Replacements in a minibinder against a bacterial four helix bundle protein

The target, a four helix bundle protein from bacteria: MPKNQTAKVIGNQLLRCGTSVGANYRASCRAKSPADFIAKMAIVEEECDESIYWMELIAEAGLMNEKRLTDLKNEANEILSMVVASIKTARSRK

The starting binder, 69 residues long: PSITEEAREEREEGRKEQREIRKEALEAFQRAGDDDDDDPEVRREFLAVLWYDLILFAAIIALLVAELL

Backbone model:
């Protein structure tokens, strides 16, 4: 696949999301309060959801076959489910 | 007989098993969250599973972006 500016723009955004998810999850594990944990996990949720958007743009722009992205999008959705559950639980704890 | 087809099937089976592990961890975590005497071991296992998934997610993204560029 030839490299171009569109691939660089979208790819860099996807990479930012992927690294941000990891960094913010690590920060949530070191949170100093339930509120800090929830705030960091909310960022993880937002960045994970945004990564799906960039993957969809990669497919829409014809930069990669949609089937190449299906497993990664499924993984992102499973991560979102776990993240949402952790936030809900953290909000309900005393 | 296709060796590459067998390798693909083994990867797909491994993915199915990992999804089941995540599902079980999530269900256990949700059950523990409903209990005031929350079991920290269940929470620790859930967080470890999620951490592994996030590292793998980030690694796959990095490889995909490298292929794209």
């Amino acid at each position: 696949m030839p490299k171009n500016q569109t691939a660089k723009v979208i790819g860099n955004q996807l990479l930012r999301c992927g690294t941000s998810v990891g960094a913010n999850y690590r920060a949530s594990c070191r949170a100093k309060s339930p509120a800090d944990f929830i705030a960091k996990m909310a960022i993880v949720e937002e960045e994970c959801d945004e990564s799906i958007y960039w993957m969809e743009l990669i497919a829409e722009a014809g930069l990669m076959n949609e089937k190449r992205l299906t497993d990664l999008k499924n993984e992102a959705n499973e991560i979102l489910s776990m993240v949402v559950a952790s936030i809900k639980t953290a909000r309900s704890r005393k | 007989p296709s060796i590459t087809e067998e390798a693909r099937e083994e990867r797909e089976e491994g993915r199915k098993e990992q999804r089941e592990i995540r599902k079980e961890a999530l269900e256990a975590f949700q059950r523990a969250g409903d209990d005031d005497d929350d079991d920290p071991e269940v929470r620790r296992e859930f967080l470890a599973v999620l951490w592994y998934d996030l590292i793998l997610f980030a690694a796959i993204i990095a490889l995909l972006v490298a292929e794209l560029l």

The site is a largely hydrophobic stretch of the target's helices, running from Ala7, Leu63 and Met64 at one end, through Val21, Leu72 and Ile79, to Tyr25, Met82 and Ser86 at the other. The target's Arg68, Glu75, Glu78 and Arg93 add charge along the way. The binder lays its second helix along this surface, while its first helix meets the region around target Met82. All structures and outcomes here come from computation, and no affinity has been measured. Each variant is built on the current lead, which at first is the starting design.

Consider D53L/F57W, which is predicted to leave binding about where it is. Binder Asp53 sits close to the like charge of target Glu75, and leucine removes that pairing but only grazes Ile79 and Met82. At binder position 57, tryptophan keeps the phenylalanine's contacts with target Cys48, Leu72, Ala76 and Ile79, adds Val21 and Ser51, and hydrogen bonds to the backbone of Leu72. Both look favorable, so the contacts do not explain the flat result. Neither is kept.

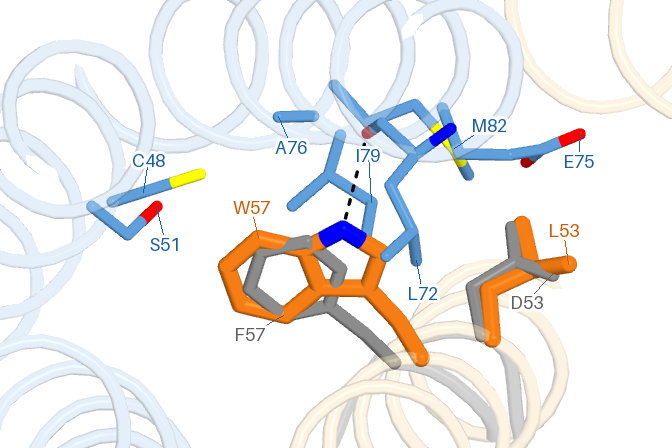
F57W and D53L near target Cys48, Leu72, Glu75 and Ile79, with old side chains in gray, new ones in orange and target residues in blue. In every panel, a dashed line is a polar contact in that particular model; the text follows the consensus of the predictions, so the two can differ.

The L68I variant looks like a wash in the prediction. Near the end of the second helix, binder Leu68 nestles among target Ala7, Ile58, Leu63 and Met64. Isoleucine is similarly greasy, but the variant cannot be placed reliably, so its contacts are unknown. Leucine stays.

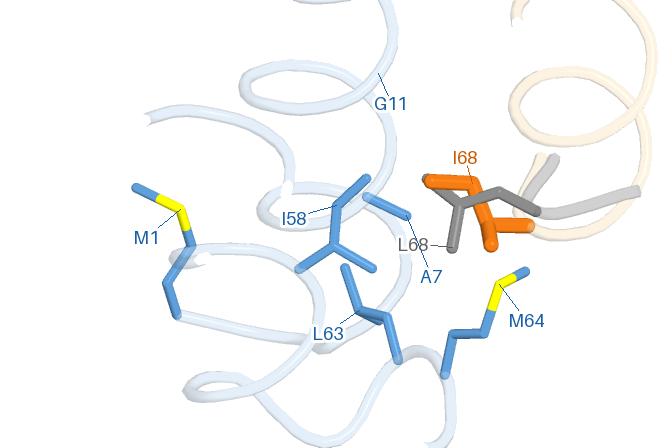
L68I with target Ala7, Ile58, Leu63 and Met64.

The predicted effect of R15A/W51G on binding is neutral. Alanine gives up the salt bridge from binder Arg15, in the first helix, to target Asp71. Binder Trp51 lies against target Tyr25 and Arg26, whereas glycine only brushes Tyr25. Losing so much at no net cost suggests that neither side chain is essential, though opposing effects could cancel. The current lead is unchanged.

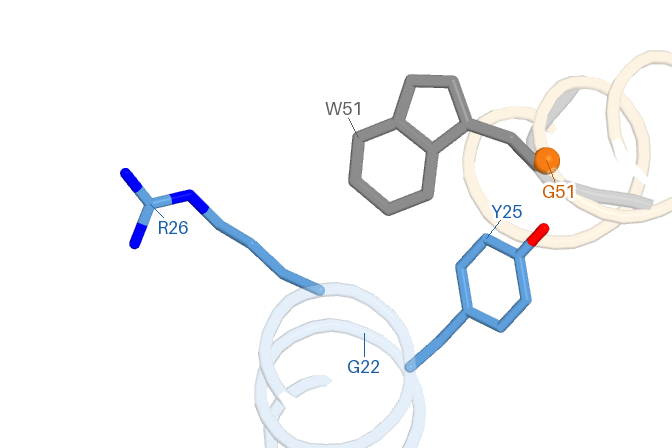
W51G beside target Gly22, Tyr25 and Arg26.

L47I/E67W on the binder: predicted binding down against the current lead. Binder Leu47 rests against target Tyr25 and hydrogen bonds to it through the backbone, while binder Glu67 forms a salt bridge with target Arg68. The variant has no trustworthy modelled position. Branching next to the backbone at 47 or a bulky ring at 67 might be responsible, but the two cannot be separated, and both are dropped.

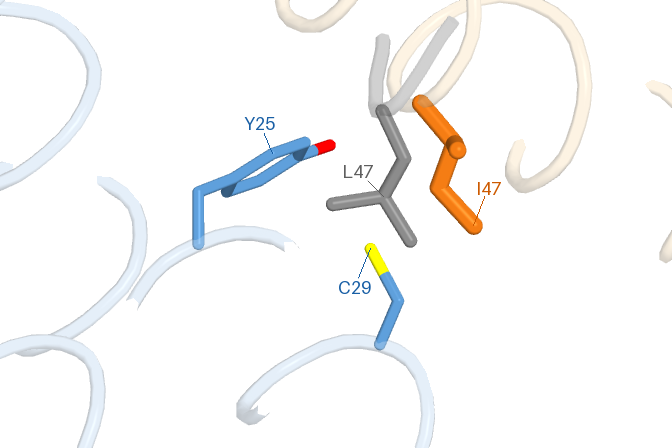
L47I near target Tyr25 and Cys29.

After E67K/L69I, the binder is expected to hold the target about as tightly as the current lead does. Lysine puts a positive charge where binder Glu67 pairs with target Arg68, and isoleucine replaces the terminal leucine that touches target Ala7 and Lys8. The new contacts are too uncertain to describe. Tolerance of a charge reversal hints that this salt bridge contributes little. Neither replacement is carried forward.

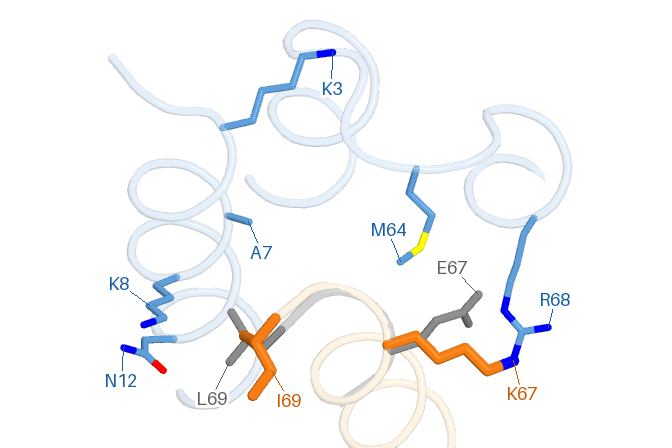
L69I and E67K near target Ala7, Lys8, Met64 and Arg68.

The F46E variant is predicted to leave the binder less able to bind the target. Binder Phe46, early in the second helix, covers target Met82 and Ser86. No dependable pose emerges with glutamate, but a reasonable inference is that a carboxylate, which prefers water, is a poor substitute for a ring against methionine. Phenylalanine stays.

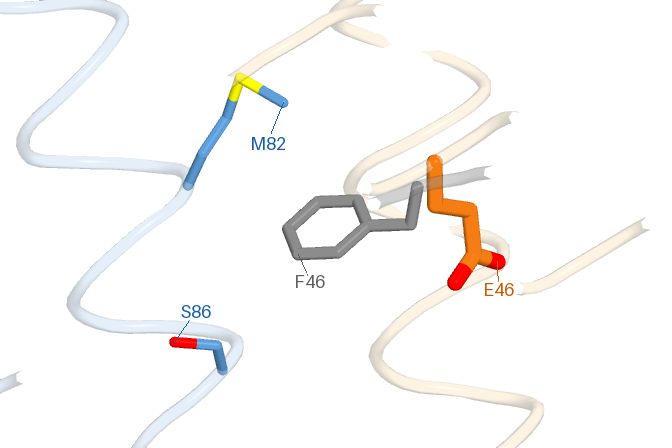
F46E, with the variant laid onto the earlier design's pose, beside target Met82 and Ser86.

Consider R22K/F29Y, which is predicted to improve binding. Both positions are in the binder's first helix. Lys22 keeps the arginine's salt bridges to target Glu75 and Glu78 and its contact with Met82. Tyr29 lies against target Ser86 and Thr89, as phenylalanine does. The unchanged partners leave the gain unexplained, and neither replacement can take the credit alone. This variant becomes the current lead.

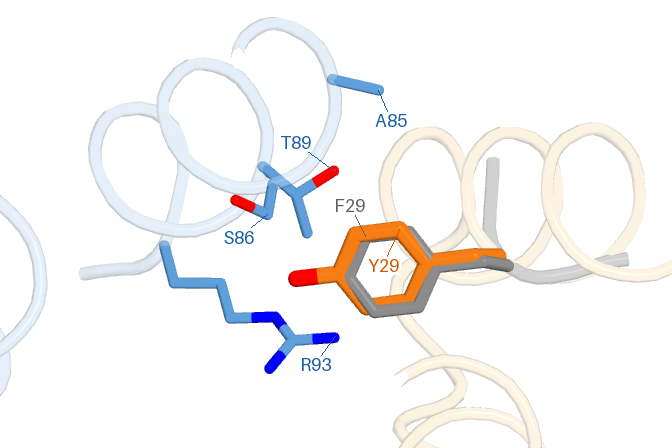
F29Y with target Ala85, Ser86, Thr89 and Arg93.

In the prediction, L26F looks like a draw with the current lead. Binder Leu26, in the first helix, touches target Met82 and Ala85, and the larger ring also reaches Ser81. Elsewhere, binder Arg15 loses its salt bridge to target Asp71 and binder Phe46 loses touch with target Ser86, which may offset the addition. The replacement is not taken up here.

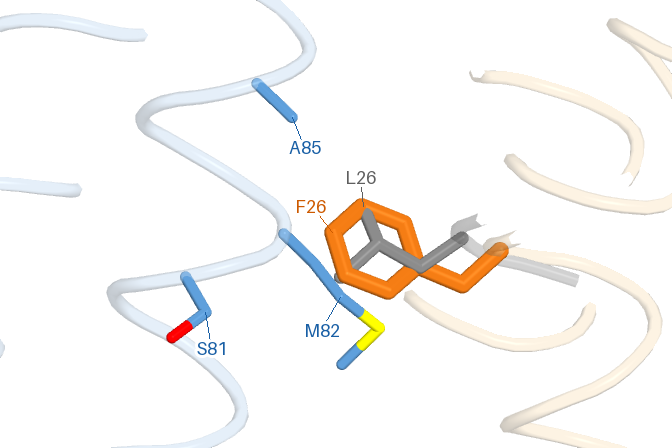
L26F against target Ser81, Met82 and Ala85.

The computed effect of Y29F/L64Y on binding is neutral. Binder position 29 meets target Ser86 and Thr89 with or without its hydroxyl. Late in the second helix, Tyr64 retains the leucine's contacts with target Met64 and Leu69, adds Leu72, and hydrogen bonds to the backbone of Arg68. There is evidently room for a ring here, but the pair brings no net benefit and is set aside.

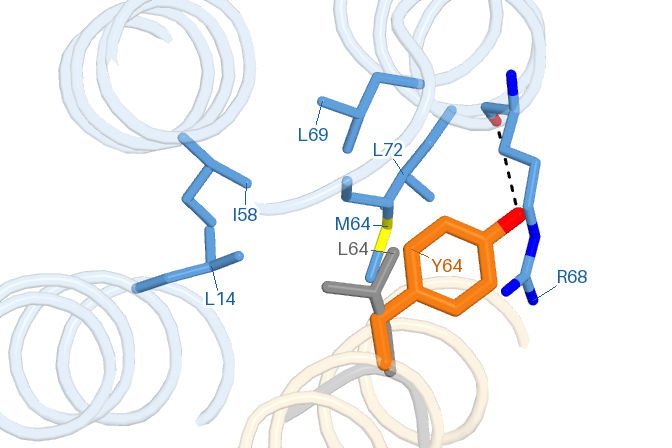
L64Y among target Met64, Arg68, Leu69 and Leu72.

L47F on the binder: predicted binding up against the current lead. Phenylalanine preserves both the backbone hydrogen bond and the side-chain contact with target Tyr25, and extends to target Phe37 and Ser86. As the only replacement, it accounts for the gain, probably by filling space between aromatic neighbors that leucine leaves open. It joins the current lead.

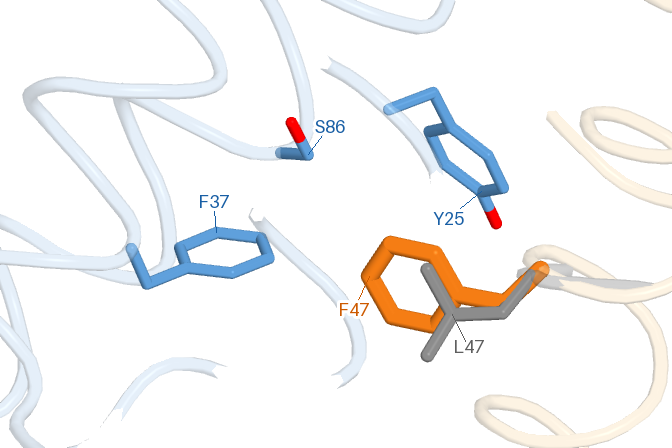
L47F with target Tyr25, Phe37 and Ser86.

After Y29W/L54H, the binder is expected to hold the target far more loosely than the current lead does. Binder Tyr29 lies along target Ala85, Ser86 and Thr89, and binder Leu54, midway along the second helix, sits among target Val21, Tyr25 and Ile79. The variant's placement is unreliable. A polar imidazole plausibly suits that hydrophobic patch badly, although the bulk of tryptophan could also be to blame. Both are discarded.

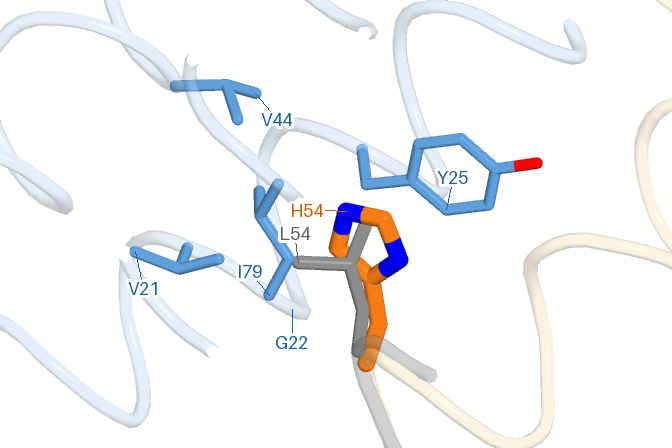
L54H among target Val21, Tyr25, Val44 and Ile79.

The R19N/F47Y variant is predicted to leave the binder much less able to bind. Binder Arg19 only skims target Glu78, and asparagine makes no lasting contact. Binder Tyr47 keeps the backbone hydrogen bond to target Tyr25 and the contact with Phe37, but no longer packs against Tyr25 or Ser86. The added hydroxyl may push the ring out of a snug fit, though a contribution from R19N cannot be excluded. The current lead stands.

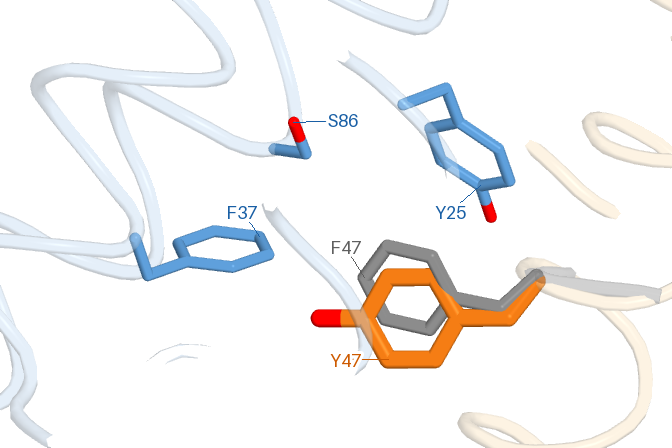
F47Y with target Tyr25, Phe37 and Ser86.

Consider W51G/L54I, which is predicted to strengthen binding. Glycine again leaves binder position 51 with only a glancing touch on target Tyr25, while Ile54 keeps the leucine's partners, target Val21, Tyr25 and Ile79. Further along, binder Phe57 picks up target Cys48, and binder Ile61 trades target Leu15 for Gly18, suggesting that the helix settles a little differently. W51G gave no gain alongside R15A, but the background has changed, so neither replacement is isolated. Both enter the current lead.

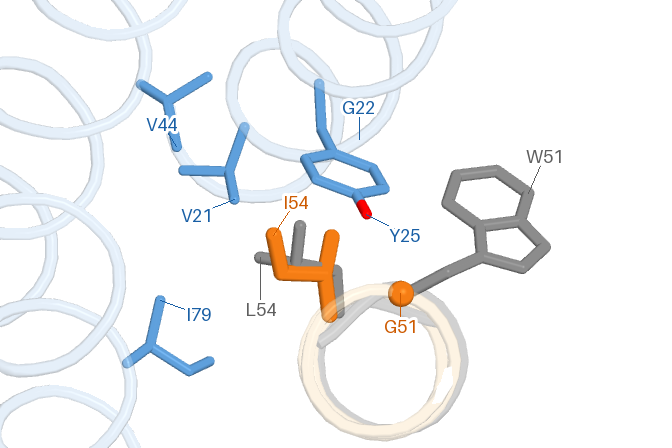
L54I and W51G near target Val21, Gly22, Tyr25 and Ile79.

L26F, tried on this newer lead, looks like a predicted improvement. Binder Leu26 now touches target Ser81 and Met82, and phenylalanine adds Ala85. The ring has the same partners as in its earlier, neutral appearance, but this time nothing is lost elsewhere. Its value therefore seems to depend on the rest of the interface. It is carried forward.

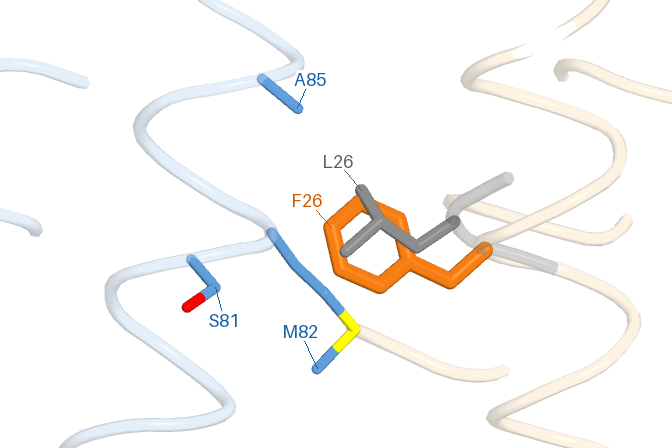
L26F beside target Ser81, Met82 and Ala85.

The predicted effect of A58V on binding is neutral. Binder Ala58, in the second helix, scarcely reaches target Gly18, whereas valine presses against Gly18 and Thr19. Binder Ile61 meanwhile moves from Gly18 back to Leu15, so the contact may simply be redistributed. Alanine stays.

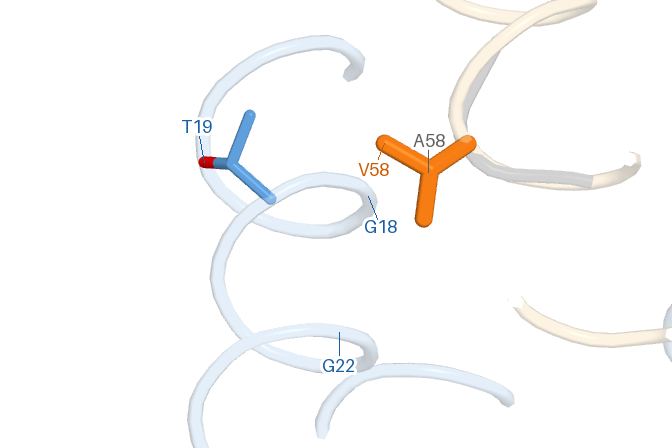
A58V facing target Gly18, Thr19 and Gly22.

L69Q on the binder: predicted binding flat against the current lead. The terminal leucine's packing with target Ala7 and Lys8 gives way to faint glutamine contacts with these and with Asn4, Gly11 and Asn12. Binder Asp36, Ile61 and Leu64 also lose their contacts with target Arg93, Leu72 and Leu69, respectively. The contacts do not show why this costs nothing, though chain ends are often forgiving. The replacement is not kept.

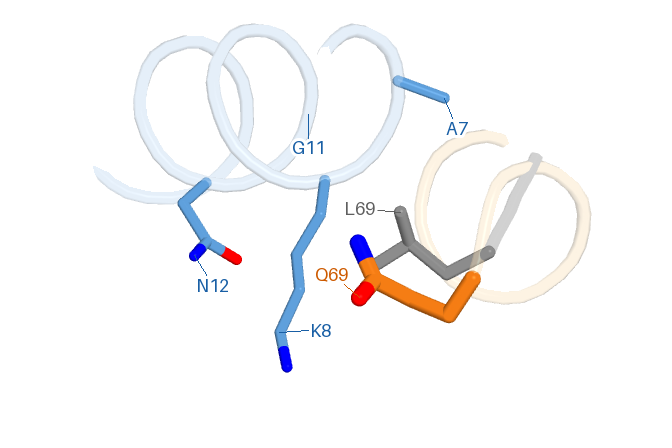
L69Q near target Ala7, Lys8, Gly11 and Asn12.

The best design overall carries R22K/L26F/F29Y/L47F/W51G/L54I. It is predicted to bind far better than the starting design, with a confidently modelled interface.

Its sequence: PSITEEAREEREEGRKEQREIKKEAFEAYQRAGDDDDDDPEVRREFFAVLGYDIILFAAIIALLVAELL

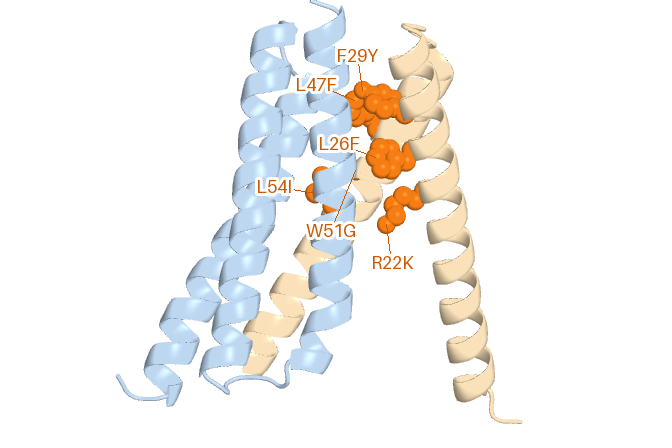
The whole final complex, with the target in pale blue, the binder in pale orange and side chains that differ from the start as orange spheres.

The predictions favor a binder with a continuous hydrophobic face along its second helix. They are clearest on phenylalanine at binder position 46, over target Met82, and at 47, among target Tyr25, Phe37 and Ser86. An aliphatic side chain at 54 suits target Val21 and Ile79, while Trp51 can give way to glycine. Binder Phe57, Ile60, Ile61, Leu64, Val65 and Leu68 continue the face past target Leu72 and Leu14 to Met64, and the extra bulk tried at 57, 58 and 64 brings no evident gain.

On the first helix, the favored design has a positive charge at 22 for target Glu75 and Glu78, phenylalanine at 26 over target Ser81, Met82 and Ala85, and tyrosine or perhaps phenylalanine at 29 against target Ser86 and Thr89. Aspartates in the binder's loop pair with target Arg93. The predictions argue against an acidic residue at 46 and, less firmly because each came paired with another replacement, against isoleucine or tyrosine at 47, histidine at 54, tryptophan at 29 or 67, and asparagine at 19.